# Reading a Binding Site: Mutants of a Helical Minibinder

The most distinctive residue of this site is a methionine on a target loop, followed directly by a valine and two glycines. It offers a greasy, flexible side chain next to a stretch of nearly bare backbone. The target is an Immunity protein 35 domain-containing protein from Bacteroidota, and the binder is a small helical protein.

Read every effect on binding here as a prediction drawn from modeled structures: neither the structures nor the outcomes are measured, and whether any of these designs really binds is unknown.

Target sequence: MINIEQAKELVEGELKELEKRATRRLKIMESETIEFKFGWIFFYQSEEFVVTGNEDKMVGGNAPIIVDKFNSTVHITGTRRNEDFYLEKYCELRDNIDKFNEAIG

Starting binder sequence: QSPSSKLTRRYLIRLSNYAGSSPAMDQVFEAMKLLRKEGALSDEEIQEIAKKIFDMNLDDPENQKKVEEILKELFKIAKEKGVDVSDIKKNQ

This is the structural model for those sequences.
Amino acid sequence: MINIEQAKELVEGELKELEKRATRRLKIMESETIEFKFGWIFFYQSEEFVVTGNEDKMVGGNAPIIVDKFNSTVHITGTRRNEDFYLEKYCELRDNIDKFNEAIG
Amino acid sequence: QSPSSKLTRRYLIRLSNYAGSSPAMDQVFEAMKLLRKEGALSDEEIQEIAKKIFDMNLDDPENQKKVEEILKELFKIAKEKGVDVSDIKKNQ
């Protein structure tokens, strides 16, 4: 079982991949992190917004990222439903991840 | 920083997650940021609009129509308040 600091490291790796396709650096919004039964869902935004609070620097399309603390896996969600939907589907389908990906895709 | 302003910021953070789902959602997000910056929308108005969107399944074409209606209302408010949205319209 991993702790939140190890989970944040996994998410930071995902953000580095996302940054390759974006024009801005990305940073975890730690105050927005939600803990749930199997780990956490992380939110992120442009580094400029997180550091300065300047709303003009907010970027869009930031699919939240689930980390499972028991199996150390990382799951990018989507941009068309709220986090409650993604968390509910993950809890239901974590043992059949292909079906989870189908249900949110 | 007031509790209402903090809550509005949280709603804008959540709304930003949706901005990649369609061109209309991109424009809604940019318009709400601009109208907030210019004082043309109150914290309560922003929170009400964001709550409506958070309850939507954006894969549903009927909800996409509702997003487009929200966008038209935001542009109407912008026009009434003298806020220029031309940059938002041309960046779609």

That methionine is the target's Met58. In the starting model, the binder's Leu12 and Ile13 (helix 1) and Phe29 and Lys33 (helix 2) all touch it. Around it, the target shows two contrasting surfaces. One is acidic, with Glu32, Glu55, Asp56 and Glu83 near the aromatic Phe43 and Phe49; the binder faces it with Arg9, Arg10 and Arg14 on helix 1 and Arg36 and Lys37 on helix 2. The other is a basic loop containing Arg80 and Arg81, met by Tyr18 on helix 1 and by the binder loop Asn57-Leu58-Asp59. Between them, the binder's Ser16 and Ala19 lie against the target's Gly60 and Gly61.

Each mutant below is compared with the parent sequence, meaning the best design so far.

## 1. I13A, R36G and L58R

This mutant combines I13A on helix 1, R36G on helix 2 and L58R in the loop after helix 3. Together, the swaps are predicted to be strongly deleterious, and the parent sequence stands. Ile13 touches the target's Met29, Glu32, Phe49 and Met58; Ala13 reaches only Met29 and Phe49. Arg36 forms a salt bridge with Glu55, which Gly36 cannot replace. Arg58 stays against Arg80 but loses the backbone-to-backbone hydrogen bond made by Leu58. Losing the positive charge opposite Glu55 probably contributes, though the swaps are not separated.

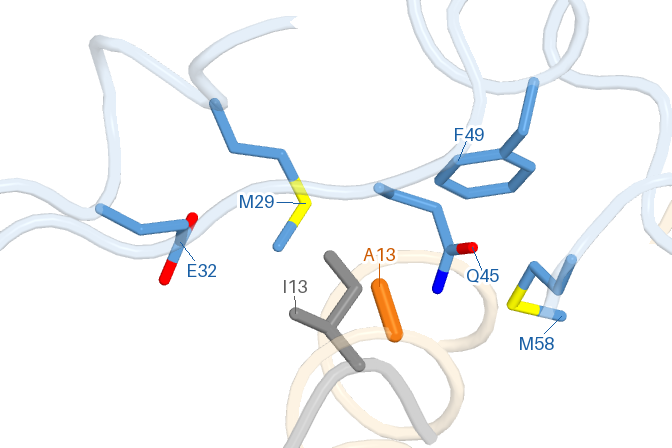
I13A beside the target's Met29, Glu32, Gln45, Phe49 and Met58, with the old side chain in gray, the new one in orange and target residues in blue. The close-ups each come from a single predicted structure, whose polar contacts are dashed; the text counts only contacts that most of the models share.

## 2. A19M, F29R and D59Y

Here A19M changes helix 1, F29R changes helix 2 and D59Y changes the loop. Predicted binding is much weaker, so none of the swaps is kept. Phe29 rests on the target's Met58, whereas Arg29 hardly meets it. Asp59 pairs with Arg80 through a salt bridge; Tyr59 instead lies against Arg80 and Arg81 and hydrogen-bonds to the backbone of Ile104. Met19 still meets Gly60 and gains a backbone hydrogen bond with Gly61. A charged arginine is presumably a poor partner for greasy Met58, but the other swaps may matter as well.

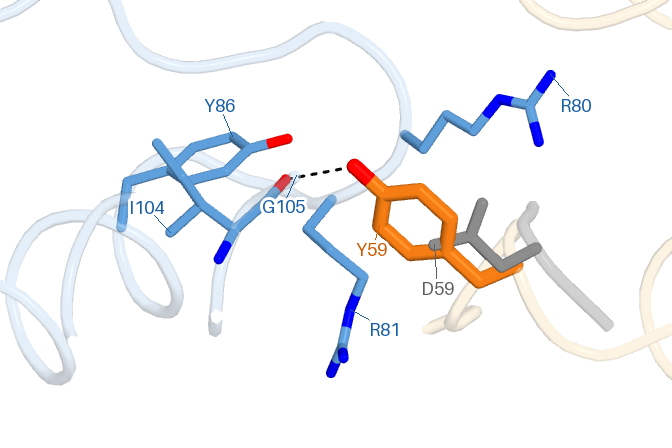
D59Y in the binder loop, near the target's Arg80, Arg81, Tyr86, Ile104 and Gly105.

## 3. S16Q, A19E and S21N

All three swaps, S16Q, A19E and S21N, fall on helix 1. The combination is predicted to be strongly deleterious, and the parent sequence is unchanged. Ser16 hydrogen-bonds to the target's Gln45 and Asn62; Gln16 gives up both and lies against Met58 and Val59, while its backbone still pairs with Gly61. Glu19 keeps the contact with Gly60 and adds a hydrogen bond to that residue's backbone. Position 21 has little contact either way. Much of the interface survives in the model, so the contacts do not explain so large a drop.

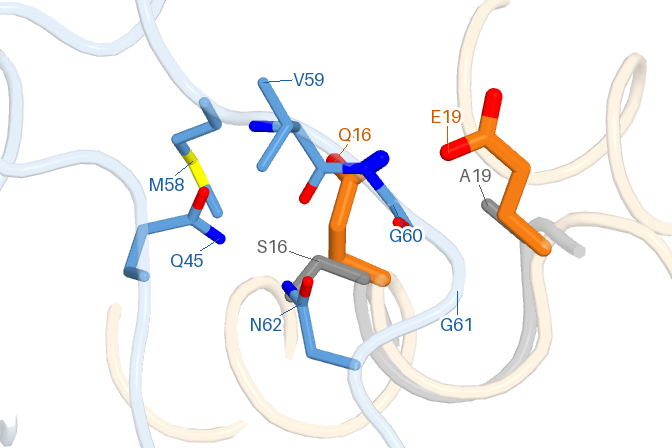
S16Q and A19E against the target's Gln45, Met58, Val59, Gly60, Gly61 and Asn62.

## 4. I13P, R14Q and L58M

This mutant carries I13P and R14Q, neighbors on helix 1, plus L58M in the loop. Predicted binding is reduced, and the swaps are dropped. Pro13 keeps Phe49 and Met58 but loses Ile13's contacts with Met29 and Glu32. Arg14 forms salt bridges with Glu32 and Glu83 and lies against Phe43; Gln14 has no lasting contact with the target. Met58 of the binder still pairs with Arg80 through the backbone. One plausible factor is that proline fits poorly within a helix, though the lost charge at position 14 is an equally open explanation.

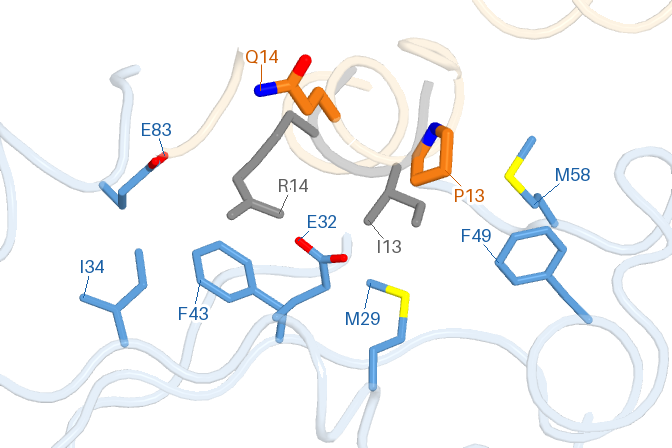
I13P and R14Q facing the target's Met29, Glu32, Ile34, Phe43, Phe49, Met58 and Glu83.

## 5. R10K, L12R and F29H

The swaps are R10K and L12R on helix 1 and F29H on helix 2. As a set they are predicted to be strongly deleterious, leaving the parent sequence in place. Leu12 and Phe29 both rest on the target's Met58. Arg12 turns to Glu55 and forms a salt bridge there, while His29 finds no stable partner. Lys10 loses the salt bridge with Glu32, though the binder's Arg9 picks one up. The new charge pairing evidently does not make up for the rest in the prediction, perhaps because greasy contact with Met58 is lost.

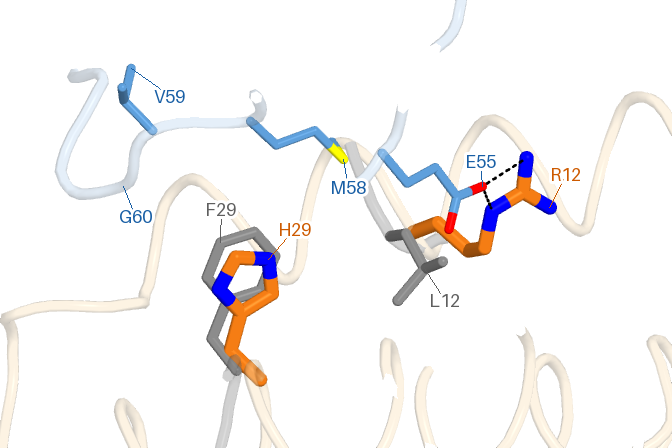
L12R and F29H around the target's Glu55, Met58, Val59 and Gly60.

## 6. R9P, R14L and R36N

R9P, R14L and R36N each replace an arginine, two on helix 1 and one on helix 2. Predicted binding is far weaker, and the parent sequence stays as it was. Arg9 lies against the target's Phe49, a contact Pro9 loses, although the binder's Thr8 moves in on Phe49 and hydrogen-bonds to Glu55. Leu14 still touches Phe43 but cannot form salt bridges with Glu32 and Glu83. Asn36 likewise loses the one with Glu55. The likely common thread is lost positive charge opposite an acidic surface.

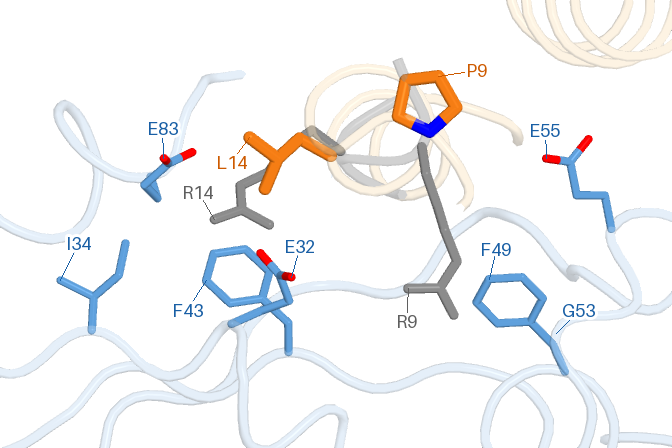
R9P and R14L near the target's Glu32, Ile34, Phe43, Phe49, Gly53, Glu55 and Glu83.

## 7. L12F, R14Q and Y18F

L12F, R14Q and Y18F lie along the same helix, helix 1. The mutant is predicted to be deleterious, and nothing is carried forward. Phe12 still meets the target's Met58, but the binder's Ile13 and Lys33 no longer touch that residue. Gln14 loses the salt bridges with Glu32 and Glu83. Phe18 stays against Arg81 and Asn82 without the hydrogen bond that Tyr18 makes to the backbone of Asn82. The missing charge at position 14 is a reasonable suspect, but the swaps are not tested apart.

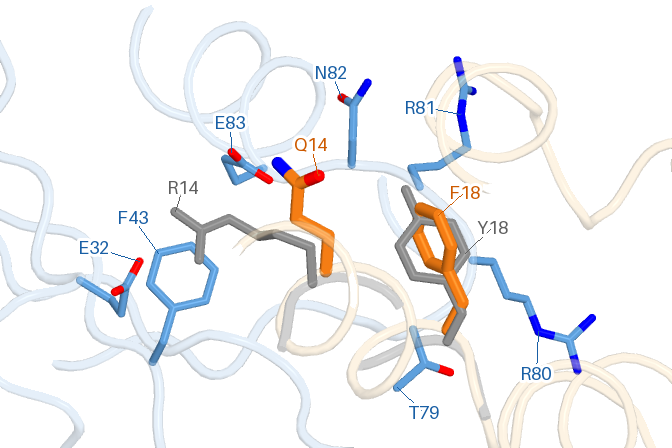
R14Q and Y18F with the target's Glu32, Phe43, Thr79, Arg80, Arg81, Asn82 and Glu83.

## 8. G20Q, N57M and L58F

This mutant pairs G20Q, near the end of helix 1, with N57M and L58F in the loop. Predicted binding is much reduced, and the parent sequence is retained. Gln20 settles against the target's Gly61, and Met57 keeps Asn57's contact with Arg81. Phe58 still lies on Arg80 but loses the backbone-to-backbone hydrogen bond, and neighboring Asp59 loses its salt bridge with the same arginine. Weakened polar pairing with Arg80 may account for part of the drop.

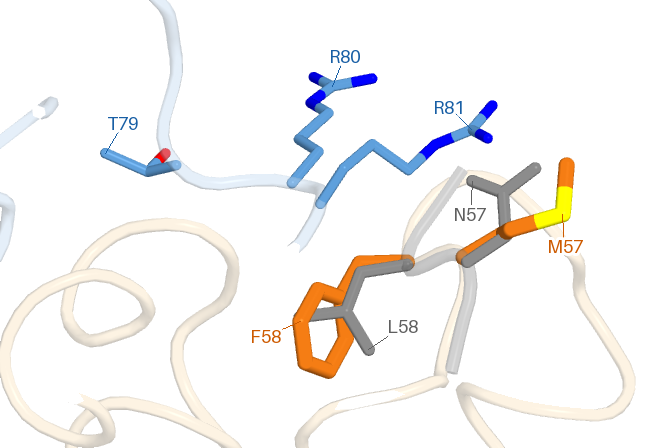
N57M and L58F by the target's Thr79, Arg80 and Arg81.

## 9. L12D, R14L and R36A

L12D and R14L change helix 1, and R36A changes helix 2. The set is predicted to be strongly deleterious, so the parent sequence holds. The model gives no trustworthy placement for this mutant, and its new contacts cannot be described. What is at stake is clear from the parent: Leu12 on the target's Met58, Arg14 paired with Glu32 and Glu83, and Arg36 paired with Glu55. The swaps remove two positive charges and add a negative one opposite acidic residues, which plausibly favors repulsion over attraction.

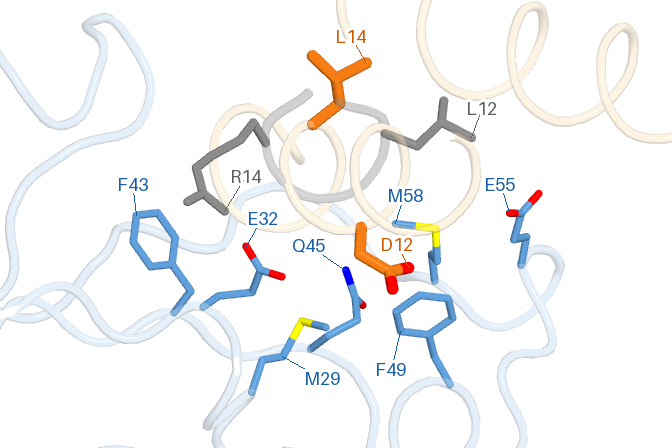
L12D and R14L laid onto the earlier design's pose, near the target's Met29, Glu32, Phe43, Gln45, Phe49, Glu55 and Met58.

## 10. F54M, N57D and E73D

F54M lies on helix 3, N57D in the loop just after it and E73D on helix 4. Together they are predicted to be beneficial, and all three swaps enter the parent sequence. Met54 keeps the hydrogen bond that the backbone at this position makes to the target's Asn82. Asp57 still touches Arg81, as Asn57 does, and now forms a salt bridge with it. Position 73 has no stable contact with the target before or after. The new opposite-charge pairing is the natural candidate for the gain, though no mutant isolates it.

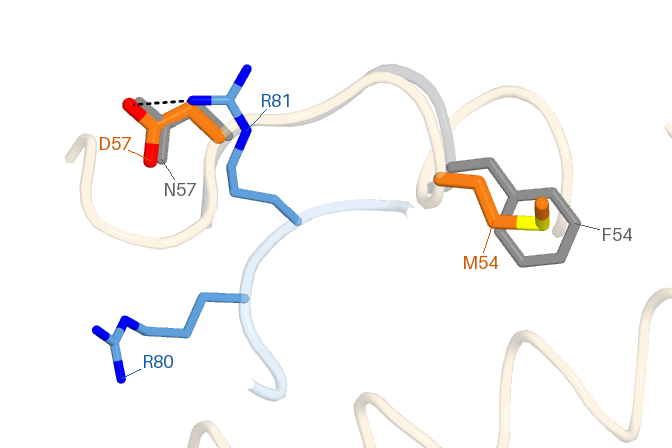
F54M and N57D beside the target's Arg80 and Arg81.

## 11. R9A, R10Q and R36Y

Three arginines change here: R9A and R10Q on helix 1 and R36Y on helix 2. Predicted binding is weaker, and the parent sequence, now with Met54, Asp57 and Asp73, is kept. Arg9 lies on the target's Phe49, Arg10 forms a salt bridge with Glu32, and Arg36 does the same with Glu55. None of the replacements holds a stable contact. Neutral side chains cannot supply the charge attraction that Glu32 and Glu55 invite, which probably contributes to the loss.

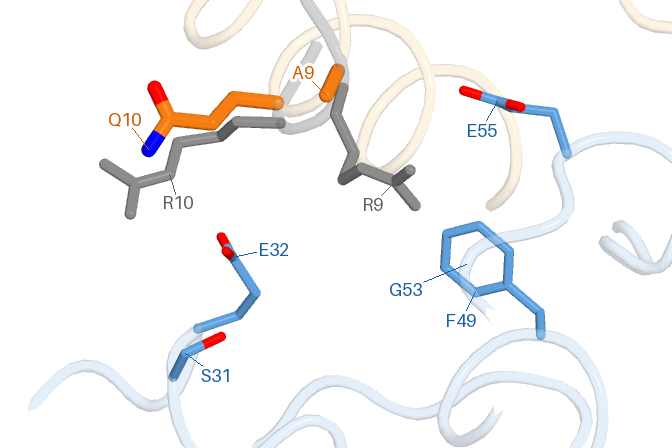
R9A and R10Q near the target's Ser31, Glu32, Phe49, Gly53 and Glu55.

## 12. L12Y, S16W and L58E

L12Y and S16W put aromatic rings on helix 1, while L58E puts a negative charge in the loop. The mutant is predicted to be strongly deleterious, and no swap is kept. Tyr12 touches the target's Glu55 as well as Met58. Trp16 trades the hydrogen bond to Gln45 for contact with Met58 and Val59. Glu58 gains a salt bridge with Arg80 but loses the backbone pairing there. Meanwhile, the binder's Ile13, Asn17 and Ala19 lose contacts with Met58, Asn62 and Gly60. The bulkier rings may crowd these neighbors.

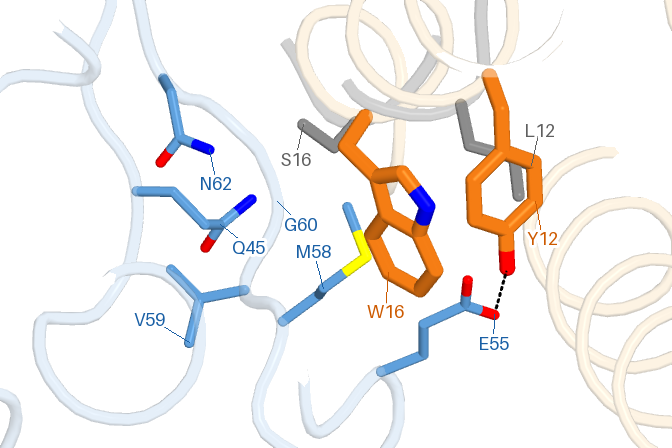
L12Y and S16W among the target's Gln45, Glu55, Met58, Val59, Gly60 and Asn62.

## 13. S21R, F29W and L58Y

S21R sits at the end of helix 1, F29W on helix 2 and L58Y in the loop. Predicted binding is far weaker, and the parent sequence remains. Trp29 spreads over the target's Met58, Val59 and Gly60, more widely than Phe29. Arg21 hydrogen-bonds to the backbone of Thr79 and Arg80. Against these additions, Tyr58 loses the backbone pairing with Arg80, and Lys33 loses its hydrogen bond to the backbone of Met58. Placing Arg21 beside Arg80 also brings like charges together, a possible cost.

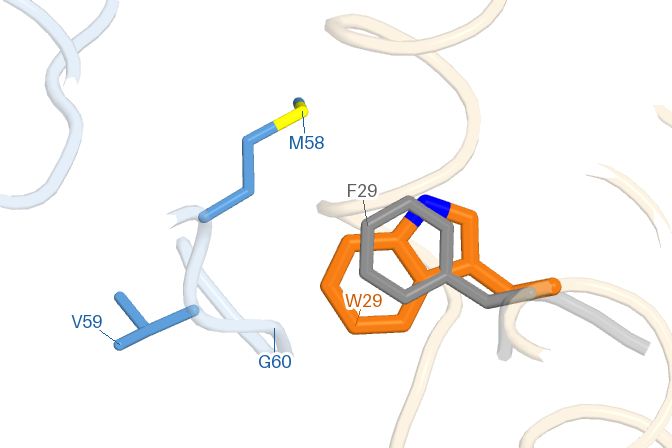
F29W over the target's Met58, Val59 and Gly60.

## 14. R14Y, S16N and A19S

R14Y, S16N and A19S all change the target-facing side of helix 1. The combination is predicted to be strongly deleterious, and the parent sequence is unchanged. No reliable placement emerges from the model, so the new contacts are unknown. In the parent, Arg14 pairs with the target's Glu32 and Glu83, Ser16 hydrogen-bonds to Gln45, and the backbones of Ser16 and Ala19 both pair with Gly61. Tyrosine lacks arginine's positive charge, which may be part of the problem, but the effects of the smaller changes remain unresolved.

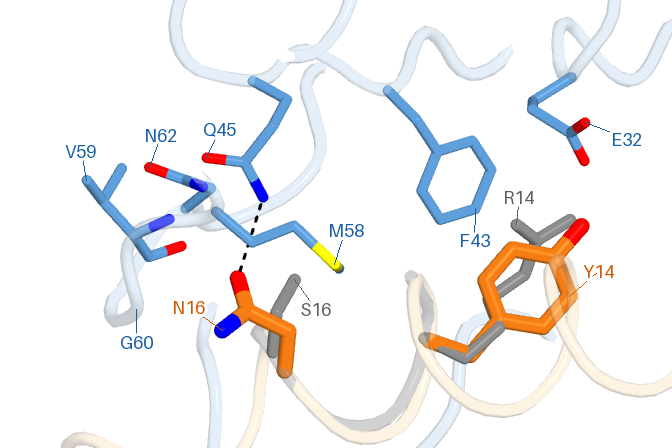
R14Y and S16N near the target's Glu32, Phe43, Gln45, Met58, Val59, Gly60 and Asn62.

## 15. R9Q, R10K and S16A

R9Q, R10K and S16A are spread along helix 1. Predicted binding is improved, and all three swaps join the parent sequence. Gln9 keeps Arg9's contact with the target's Phe49 and adds a hydrogen bond to Glu55. Lys10 preserves the salt bridge with Glu32. Ala16 gives up the hydrogen bond to Gln45 but keeps the backbone pairing with Gly61, while Ile13 loses touch with Met58. The polar partnership between Gln9 and Glu55 may help. R10K also appears in the much weaker fifth mutant, so its own effect stays open.

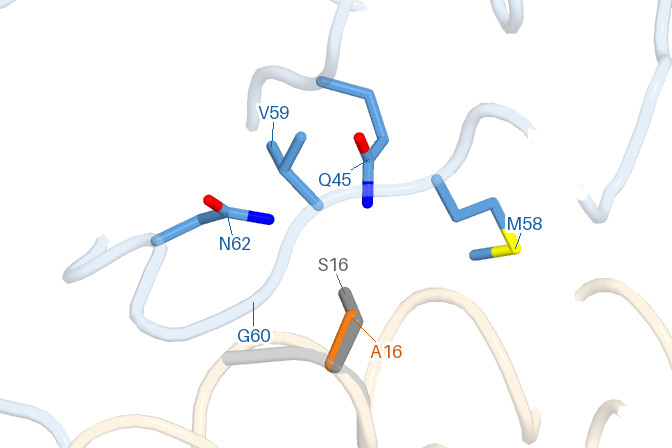
S16A beside the target's Gln45, Met58, Val59, Gly60 and Asn62.

## 16. I13M, A19G and K33M

I13M and A19G alter helix 1, and K33M alters helix 2. The mutant is predicted to be deleterious, and the parent sequence, now with Gln9, Lys10 and Ala16, stays. Met13 keeps the target's Met29 and Phe49 and adds Glu32. Gly19 has only passing contact with the glycine loop. Lys33 hydrogen-bonds to the backbone of Met58; Met33 touches Met58 and Glu55 without that bond. The binder's Asn17 gains hydrogen bonds with Asn62. Methionine's inability to replace lysine's polar contact is one plausible cost.

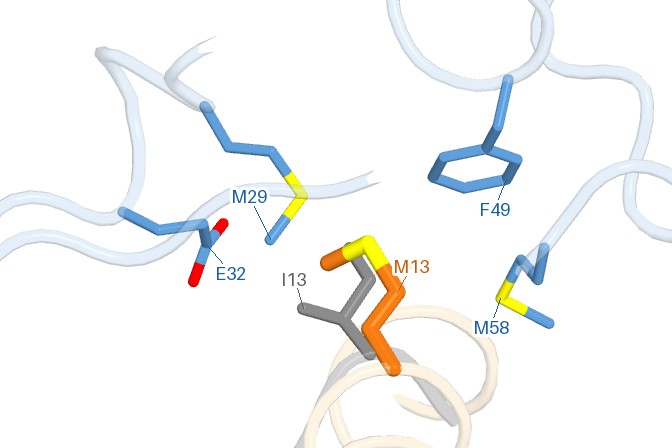
I13M near the target's Met29, Glu32, Phe49 and Met58.

## 17. R14M, G20A and L58F

R14M and G20A lie on helix 1, with L58F in the loop. Predicted binding is reduced, and the swaps are set aside. Met14 finds no stable partner where Arg14 pairs with the target's Glu32 and Glu83 and touches Phe43. Ala20 gains contact with Thr79. Phe58 here keeps both the backbone pairing and the contact with Arg80, so loss of that pairing cannot explain the result. The missing charge at position 14 is the more plausible reason, although Asn17 and Tyr18 also lose contacts.

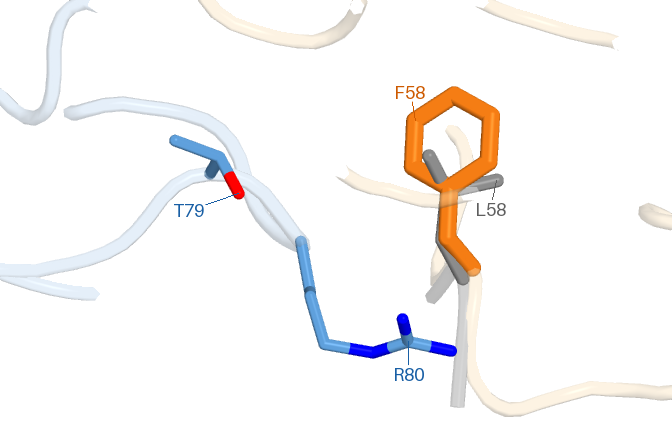
L58F against the target's Thr79 and Arg80.

## 18. N17A, Y18M and N91L

N17A and Y18M are neighbors on helix 1, and N91L lies in a loop near the end of the chain. The mutant is predicted to be beneficial, and all three swaps are carried forward. Asn17 touches the target's Asn62 and Pro64; Ala17 makes only light contact in that area. Met18 lies against Thr79 and Arg81 but loses Tyr18's hydrogen bonds to the backbone of Arg81 and Asn82. Ile13 exchanges Phe49 for Glu32 and Phe43, and Phe29 gains Gly60. Position 91 has no stable target contact. These mixed changes do not clearly explain the gain.

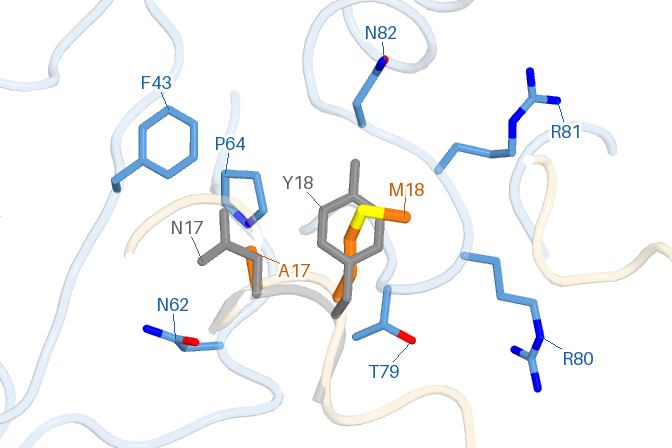
N17A and Y18M by the target's Phe43, Asn62, Pro64, Thr79, Arg80, Arg81 and Asn82.

## 19. Q9A, L12I and A16T

Q9A, L12I and A16T are again on helix 1. Predicted binding is much weaker, and the parent sequence, now with Ala17, Met18 and Leu91, is kept. Ala9 loses both the contact with the target's Phe49 and the hydrogen bond to Glu55. Ile12 still touches Met58, and Thr16 retains the backbone pairing with Gly61. Farther away, Ile13 loses Phe43, and Phe29 loses Met58 and Gly60. Alanine's small, nonpolar side chain cannot replace glutamine's polar contact, a likely contributor among the combined changes.

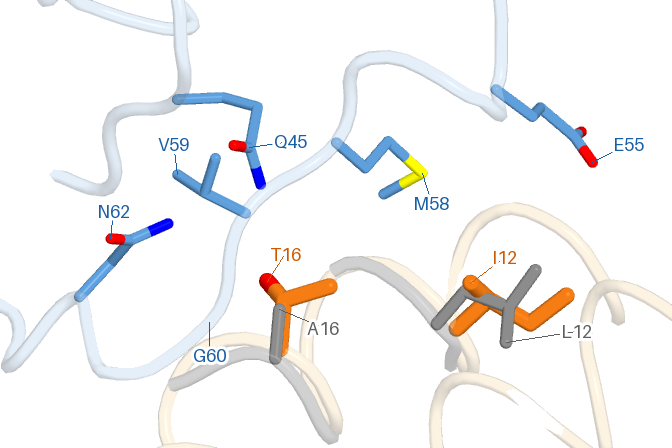
L12I and A16T near the target's Gln45, Glu55, Met58, Val59, Gly60 and Asn62.

## The best design overall

The parent sequence left standing, first reached with N17A, Y18M and N91L, is the best overall. It also carries F54M, N57D, E73D, R9Q, R10K and S16A. Its predicted binding is far stronger than the starting design's.

Final binder sequence: QSPSSKLTQKYLIRLAAMAGSSPAMDQVFEAMKLLRKEGALSDEEIQEIAKKIMDMDLDDPENQKKVEEILKDLFKIAKEKGVDVSDIKKLQ

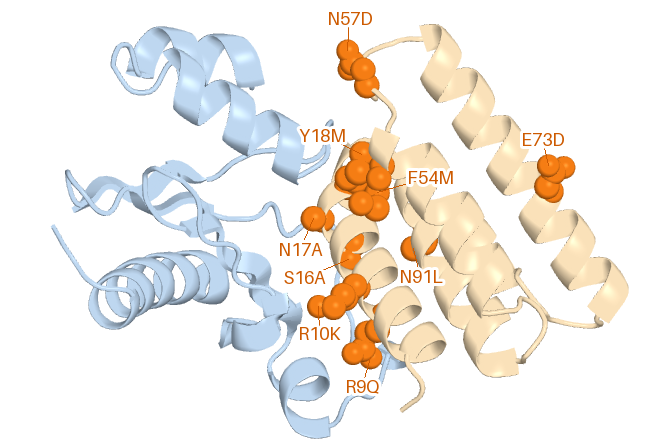
The whole final complex, with the target in pale blue, the binder in pale orange and side chains that differ from the start shown as orange spheres.

## What this target wants from a binder

**Positive charge toward the acidic surface.** The predictions favor arginine at binder positions 14 and 36, facing Glu32 and Glu83 in the first case and Glu55 in the second. Every replacement tried at either position belongs to a weaker predicted mutant, always in company. Lysine serves at position 10 in the best design, where it pairs with Glu32. Glutamine suits position 9, touching Phe49 and Glu55; proline and alanine there accompany losses. Lys37, paired with Asp56, is never tested.

**Greasy side chains around Met58.** The predictions favor Leu12, Ile13 and Phe29. Charged replacements at 12 or 29 accompany large losses, but so do some greasy or aromatic ones, so hydrophobicity alone is not enough. Lys33 adds a hydrogen bond to Met58's backbone, and its one replacement, methionine, comes with a loss.

**Small residues beside the glycines.** Alanine is favored at 16 and 19. Larger side chains accompany losses at both positions, while serine and glycine at 19 fare no better in their combinations. Alanine at 17 and methionine at 18 belong to the best design, though the contacts leave their benefit unexplained.

**Negative charge toward the basic loop.** Asp57 and Asp59 pair with Arg81 and Arg80. Leu58 between them is best left alone on this evidence: even replacements that keep its backbone pairing, or add a salt bridge, appear only in weaker predicted mutants. Arginine at 21, close to Arg80, is also best avoided.

Because the swaps are always made together, these are preferences the predictions support, not proven effects of single residues.